# Side-chain swaps in a minibinder against a PEGA domain-containing protein

The target sequence, from a PEGA domain-containing protein of a Thermoanaerobaculia bacterium: MTSASSGSTWNSAPPAPAIHFAATFQTRRAAEFHVDPEDALVTVDGSPIGIADDWDDMGGGKQYVFPGPGEYVVQLSLAGYRTAWVKIIVGPGAKKDVVDVDTDLDEIEN

The starting 75-residue minibinder: SNFFDLPYADLPQEERENADIFEMLESMFEKARRQGNREALRITEKILESILQQPISPRFRENIRYLLRRVRAAL

The two are predicted to dock like this:
């Protein structure tokens, strides 16, 4: 620090990428969300559908049924964690009727 | 569509992930615009603004800013 009182020397490493997880899943109809932490908020095309635990169907719970064929942008978010971005392609040619979206969120570290 | 100058397969992995996210955001915008869905446009705007607050590559930042201008013009 030689000339300015605030200094312009600051230790700014390039931060971690905005997204640790960008994945694509394919289904014919529906998804289950197996997310850790399970209280992460799930949004589909920007609309919240609840927390991931509500959609974790271990043999009897809920499945999220998509409104029709197409591509959907899903975000999995929780305070203190990086948001995971997931594309889900819904179409009749997919191998699964219900896809398991298995995701572990990464903590934001500082 | 190639939001970077290089073919997708030739991008570093970080920039490939950025390109995938950008494509998802463009899709989200175009869907909202075609439907005339102002709420979805506002949601898209807020998402883009949030991304710009994060430490992202200069190229990704430029592309996000461009998309944000397009979203705002559609509002």
């Amino acid at each position: 620090m030689t000339s300015a009182s605030s200094g312009s020397t600051w230790n700014s490493a390039p931060p971690a990428p905005a997204i640790h997880f960008a994945a694509t899943f394919q289904t014919r109809r529906a998804a289950e969300f197996h997310v850790d932490p399970e209280d992460a908020l799930v949004t589909v095309d920007g609309s919240p559908i609840g927390i991931a635990d509500d959609w974790d169907d271990m043999g009897g719970g809920k499945q999220y049924v998509f409104p029709g064929p197409g591509e959907y942008v899903v975000q999995l978010s929780l305070a203190g964690y990086r948001t995971a971005w997931v594309k889900i392609i819904v179409g009749p040619g997919a191998k699964k009727d219900v896809v398991d979206v298995d995701t572990d969120l990464d903590e934001i570290e500082n | 569509s190639n939001f970077f100058d290089l073919p997708y397969a030739d991008l570093p992995q970080e920039e490939r992930e950025n390109a995938d996210i950008f494509e998802m955001l463009e899709s989200m915008f175009e869907k909202a615009r075609r439907q005339g869905n102002r709420e979805a446009l506002r949601i898209t705007e807020k998402i883009l603004e949030s991304i710009l607050q994060q430490p992202i590559s200069p190229r990704f930042r430029e592309n996000i800013r461009y998309l944000l201008r397009r979203v705002r013009a559609a509002l």

The site spans target strands and nearby loops. From the binder's first helix, I21, M24 and L25 meet target W85, as do I47 and I51 from the second. Binder K31 forms a salt bridge with target D45, and binder E14 rests against target P17.

All structures and binding outcomes here are computed estimates, not measurements. Each candidate makes swaps in the reference, the best binder so far, and is compared with it.

## S1→Q

True or false: the S1→Q candidate binds less tightly than the reference.

Prediction: False; binding is roughly equal. Neither serine nor glutamine at the binder's N-terminus keeps in contact with the target. The reference stays.

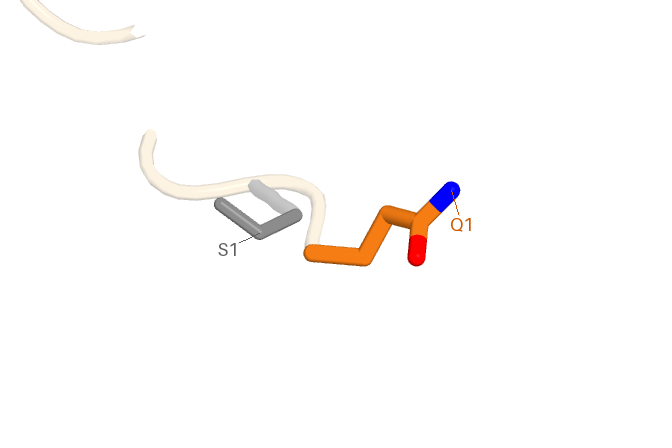
S1→Q, with no target residue near enough to draw; close-ups show old side chains in gray, new ones in orange and target residues in blue. The close-ups each come from a single predicted structure, whose polar contacts are dashed; the discussion ignores those that don't recur across predictions.

## M24→Y/L25→N/I47→T

Hypothetically, would M24→Y/L25→N/I47→T make binding worse or better?

Prediction: Far worse, and the candidate has no reliable bound pose. All three original side chains lie against target W85, and M24 also reaches target V73 and K87. A bulky ring and two polar groups probably disrupt this hydrophobic cluster, though no single swap can be blamed.

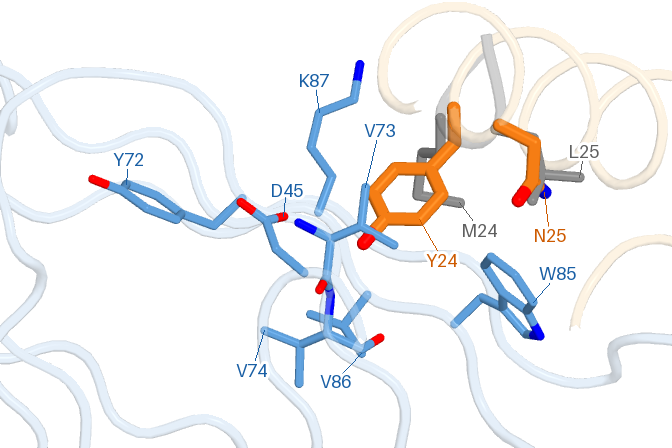
M24→Y and L25→N, laid onto the earlier pose, near target V73, W85 and K87.

## D10→G/R33→K/A40→K

Does D10→G/R33→K/A40→K improve binding, or is it a liability?

Prediction: Neither; it's neutral. Binder positions 10 and 33 stay clear of the target. In the second helix, K40 gains a salt bridge to target D45, while binder K31 and M28 lose their contacts with it. One lysine seems to stand in for another, and the swaps are not kept.

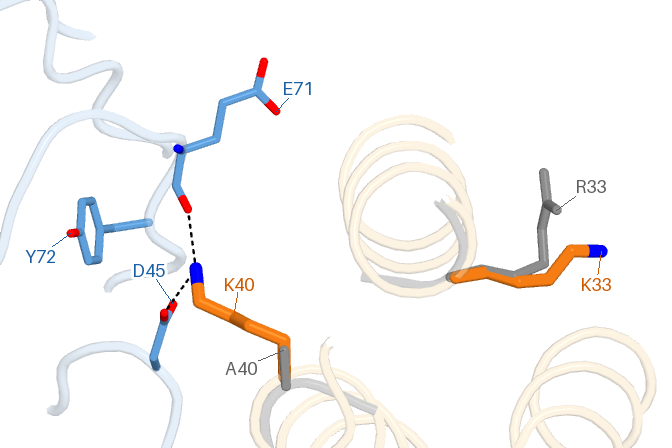
A40→K and R33→K near target D45, E71 and Y72, with the old binder laid onto the new pose.

## P58→R

True or false: the P58→R candidate binds less tightly than the reference.

Prediction: False; it binds more tightly and becomes the reference. Neither residue holds a target contact, so the contacts do not explain the gain. Position 58 lies in the third helix, which may benefit from losing proline's backbone constraints.

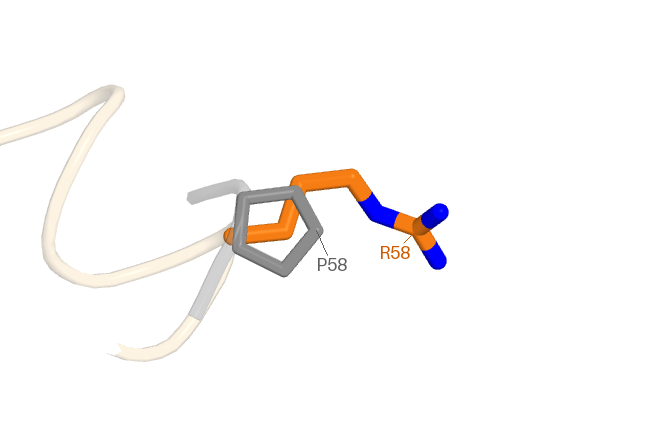
P58→R, with no target residue close enough to show.

## E14→I

Would E14→I make this design worse at binding or better?

Prediction: Worse. Both side chains lean on target P17 from the first helix, but with isoleucine the binder shifts and its P55 meets target A18. A greasier partner for proline might look attractive, yet the branched shape may seat the helix less well. E14 stays.

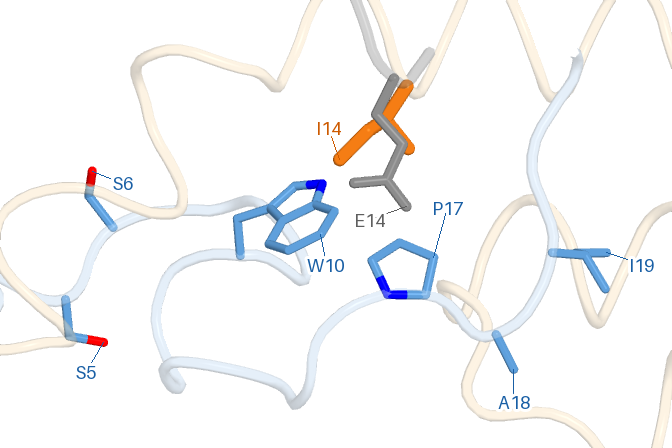
E14→I beside target W10, P17, A18 and I19.

## M24→I

Does M24→I improve binding, or is it a liability?

Prediction: It's a severe liability, leaving the binder's placement uncertain. In the reference, M24 spreads across target V73, W85, V86 and K87. Isoleucine is also hydrophobic, but shorter and branched near the backbone, which suggests that methionine's reach and flexibility matter on this strand surface.

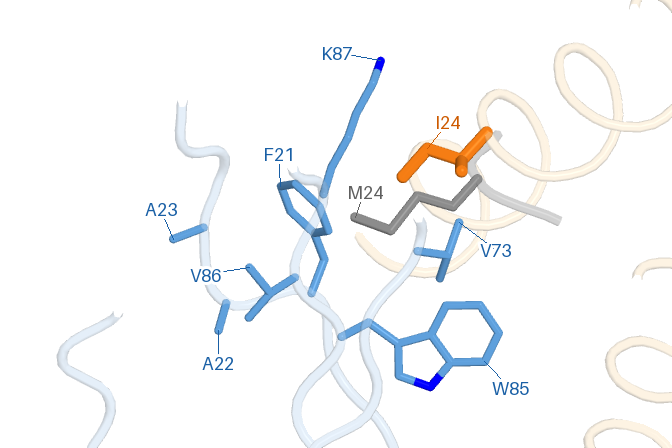
M24→I among target V73, W85, V86 and K87.

## E15→F

True or false: E15→F weakens binding relative to the reference.

Prediction: True, it binds less tightly. Neither residue at this first-helix position steadily touches the target, but neighboring binder E14 loses its contact with target P17. The ring finds no partner and may disturb this end of the helix.

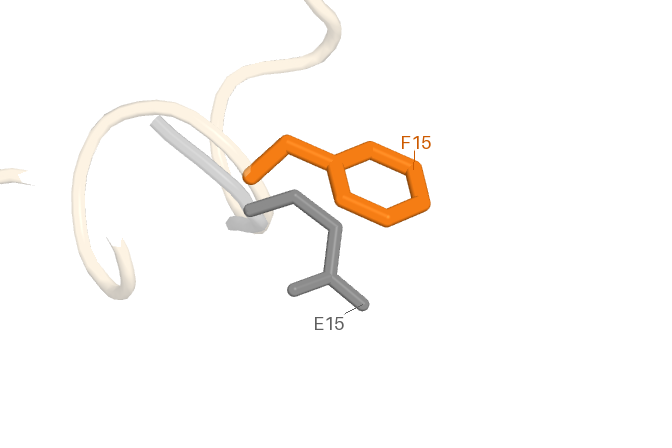
E15→F, with the old binder laid onto the new pose and no target residue within drawing range.

## I43→A

Hypothetically, would I43→A make binding worse or better?

Prediction: Neither better nor worse. From the second helix, I43 sits against target G46, which alanine only grazes. A salt bridge also appears between binder E17 and target R82. Either the lost packing matters little or the new pairing offsets it. The reference keeps I43.

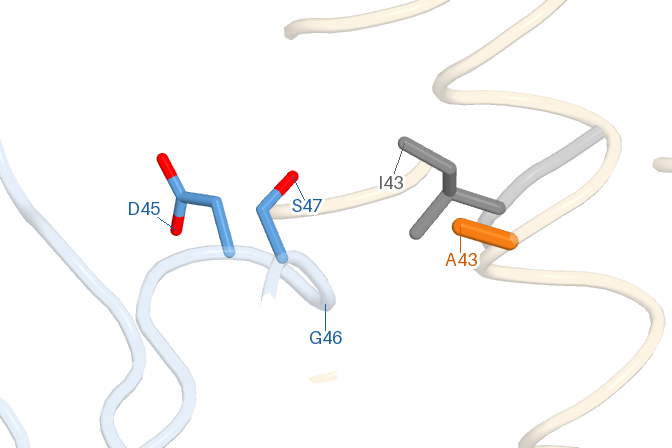
I43→A next to target D45, G46 and S47.

## I21→T

Does I21→T improve binding, or is it a liability?

Prediction: It's a major liability, and no dependable complex emerges. Binder I21 nestles against the rings of target H20 and W85. Threonine keeps the branching but is smaller and carries a hydroxyl, probably a poor substitute for nonpolar bulk here.

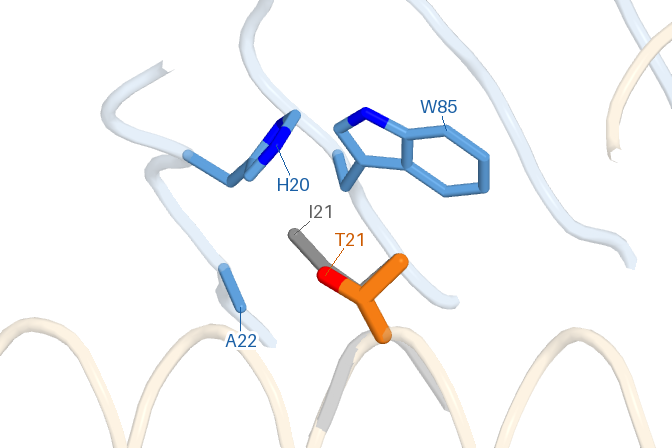
I21→T, laid onto the earlier pose, near target H20, A22 and W85.

## E14→N/I56→V/F60→Y

True or false: the E14→N/I56→V/F60→Y candidate binds less tightly than the reference.

Prediction: True, binding is weaker. Where E14 meets target P17, N14 merely brushes target P15. The pose moves, and binder I51 leaves target W85. Binder positions 56 and 60 have no lasting target contact before or after, making E14→N the likeliest cause, though it is not isolated.

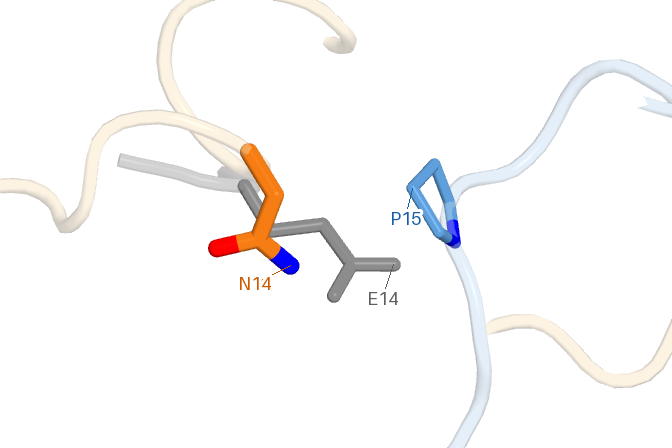
E14→N near target P15, with the old binder laid onto the new pose.

## E14→P/E15→K/I21→V

Would E14→P/E15→K/I21→V make this design worse at binding or better?

Prediction: Much worse, with no trustworthy pose. In the reference, E14 touches target P17, E15 has no steady partner, and I21 meets target H20 and W85. Proline may distort the first helix, and valine may leave a gap beside the rings; their effects cannot be separated.

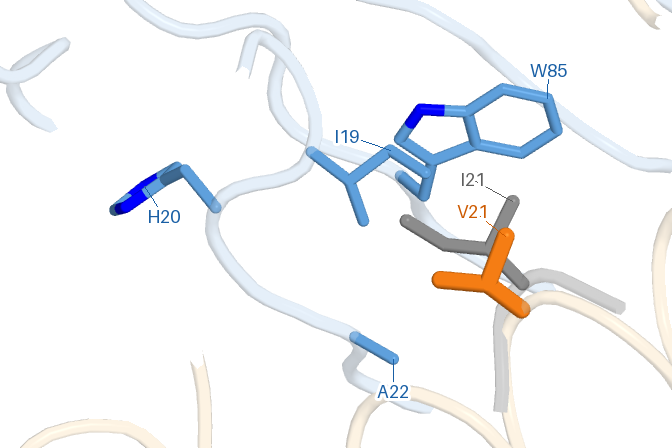
I21→V beside target I19, H20, A22 and W85.

## D20→Q

Does D20→Q improve binding, or is it a liability?

Prediction: It improves binding greatly and is carried forward. In the first helix, D20 contacts target A22, whereas Q20 lies against target F21. A longer, uncharged side chain plausibly suits that aromatic ring better than a carboxylate would. The gain comes even though binder Q54 lets go of target A18.

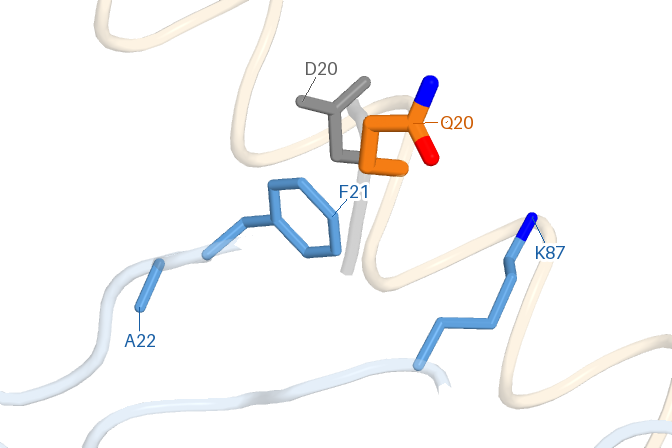
D20→Q near target F21, A22 and K87.

## K31→R/I43→A/R59→I

True or false: the K31→R/I43→A/R59→I candidate binds less tightly than the reference.

Prediction: False; binding is about equal. R31 keeps lysine's hydrogen bond to the target E71 backbone but loses the salt bridge to target D45. A43 skims target D45 instead of resting on target G46, and binder position 59 stays out of contact. Binder M24 also slips off target W85 and V86. The contacts do not explain why these losses cost so little. The reference stands.

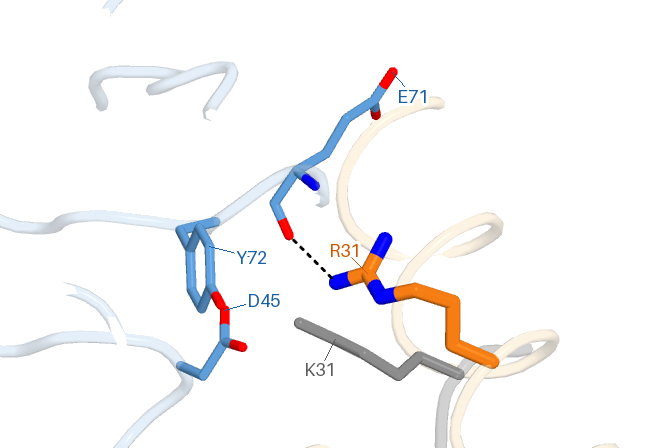
K31→R beside target D45, E71 and Y72.

## E14→L/L25→Y/K31→R

Hypothetically, would E14→L/L25→Y/K31→R make binding worse or better?

Prediction: Far worse; the binder cannot be placed with confidence. The swaps alter the partners of target P17, W85 and D45, respectively. Since K31→R is tolerated in the previous candidate, suspicion falls on tyrosine crowding target W85 and on the loss of binder E14.

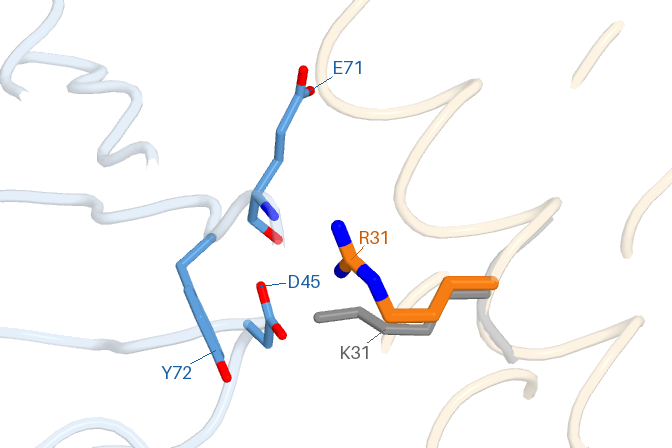
K31→R, laid onto the earlier pose, near target D45, E71 and Y72.

## D5→S/Q20→I/N37→D

Does D5→S/Q20→I/N37→D improve binding, or is it a liability?

Prediction: It improves binding, and all three swaps enter the reference. I20 retains glutamine's contact with target F21 while offering the ring a wholly nonpolar surface. Binder loop positions 5 and 37 stay off the interface, so isoleucine is the likely contributor, although it is not tested alone.

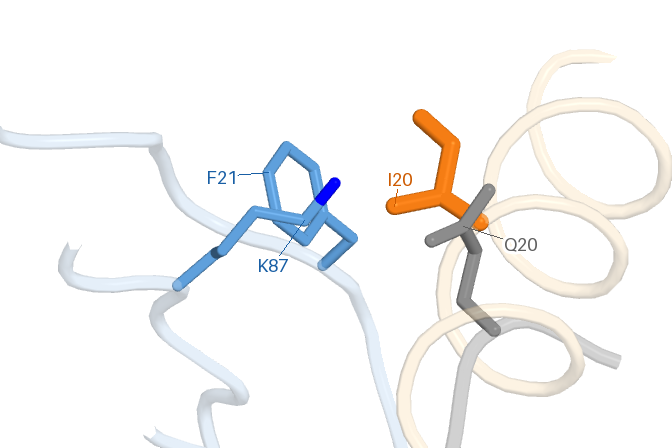
Q20→I next to target F21 and K87.

## I20→Q/K31→R/I51→L

True or false: I20→Q/K31→R/I51→L weakens binding relative to the reference.

Prediction: True, it binds far less tightly. Yet Q20 still meets target F21, and L51, like I51, meets target I19 and W85. R31 holds the target E71 backbone but drops the bridge to target D45. The contacts alone do not account for so large a loss; renewed polarity at position 20 and altered shape at 51 may add up.

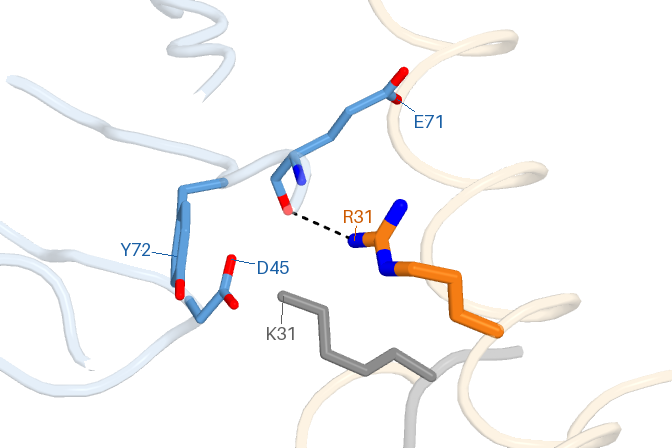
K31→R with target D45, E71 and Y72.

## A40→K

Would A40→K alone make this design worse at binding or better?

Prediction: Neither better nor worse. Alanine has no steady target partner, while lysine forms hydrogen bonds to target S47 and the backbone of target D45. These may only repay the cost of displacing water and ordering a flexible side chain. The swap is not kept.

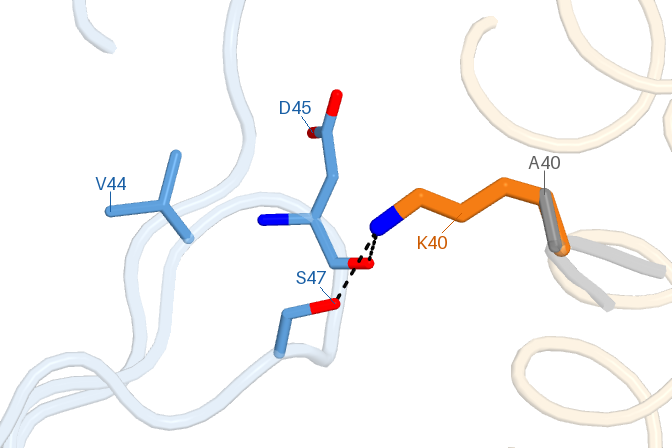
A40→K near target V44, D45 and S47.

## The final design and what the target wants

The best design carries D5→S/D20→I/N37→D/P58→R and is predicted to bind far better than the start: SNFFSLPYADLPQEERENAIIFEMLESMFEKARRQGDREALRITEKILESILQQPISRRFRENIRYLLRRVRAAL

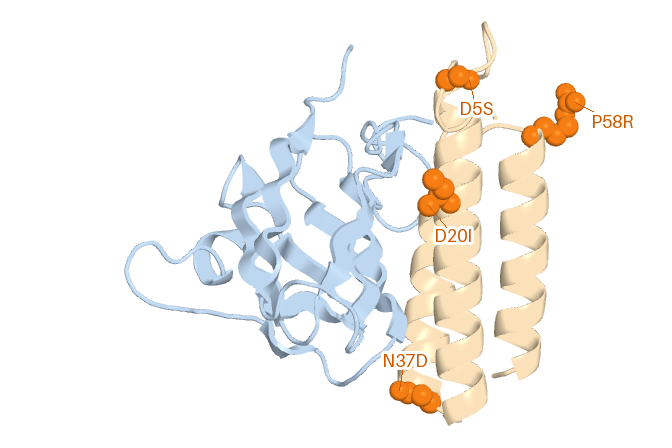
The final complex, with the target pale blue, the binder pale orange and side chains that differ from the start as orange spheres.

The confidently modelled interface centers on target W85 and F21. Binder I21, M24, L25, I47 and I51 surround the tryptophan, while binder E17, I20, I21 and M24 cover the phenylalanine, with E17 also hydrogen bonding to its backbone.

On the binder, the predictions favor an uncharged, probably hydrophobic residue at 20, isoleucine at 21 and flexible methionine at 24. They also support keeping L25, I47 and I51, though those are changed only in combination. Outside this core, they favor glutamate at 14 and arginine over proline at 58.

The edge near target D45 and G46 is more forgiving: adding polar contacts from binder position 40 or trimming position 43 leaves predicted binding about level. The changes to avoid are replacing binder E14, placing phenylalanine at 15, and making the side chains around target W85 shorter, more polar or much bulkier.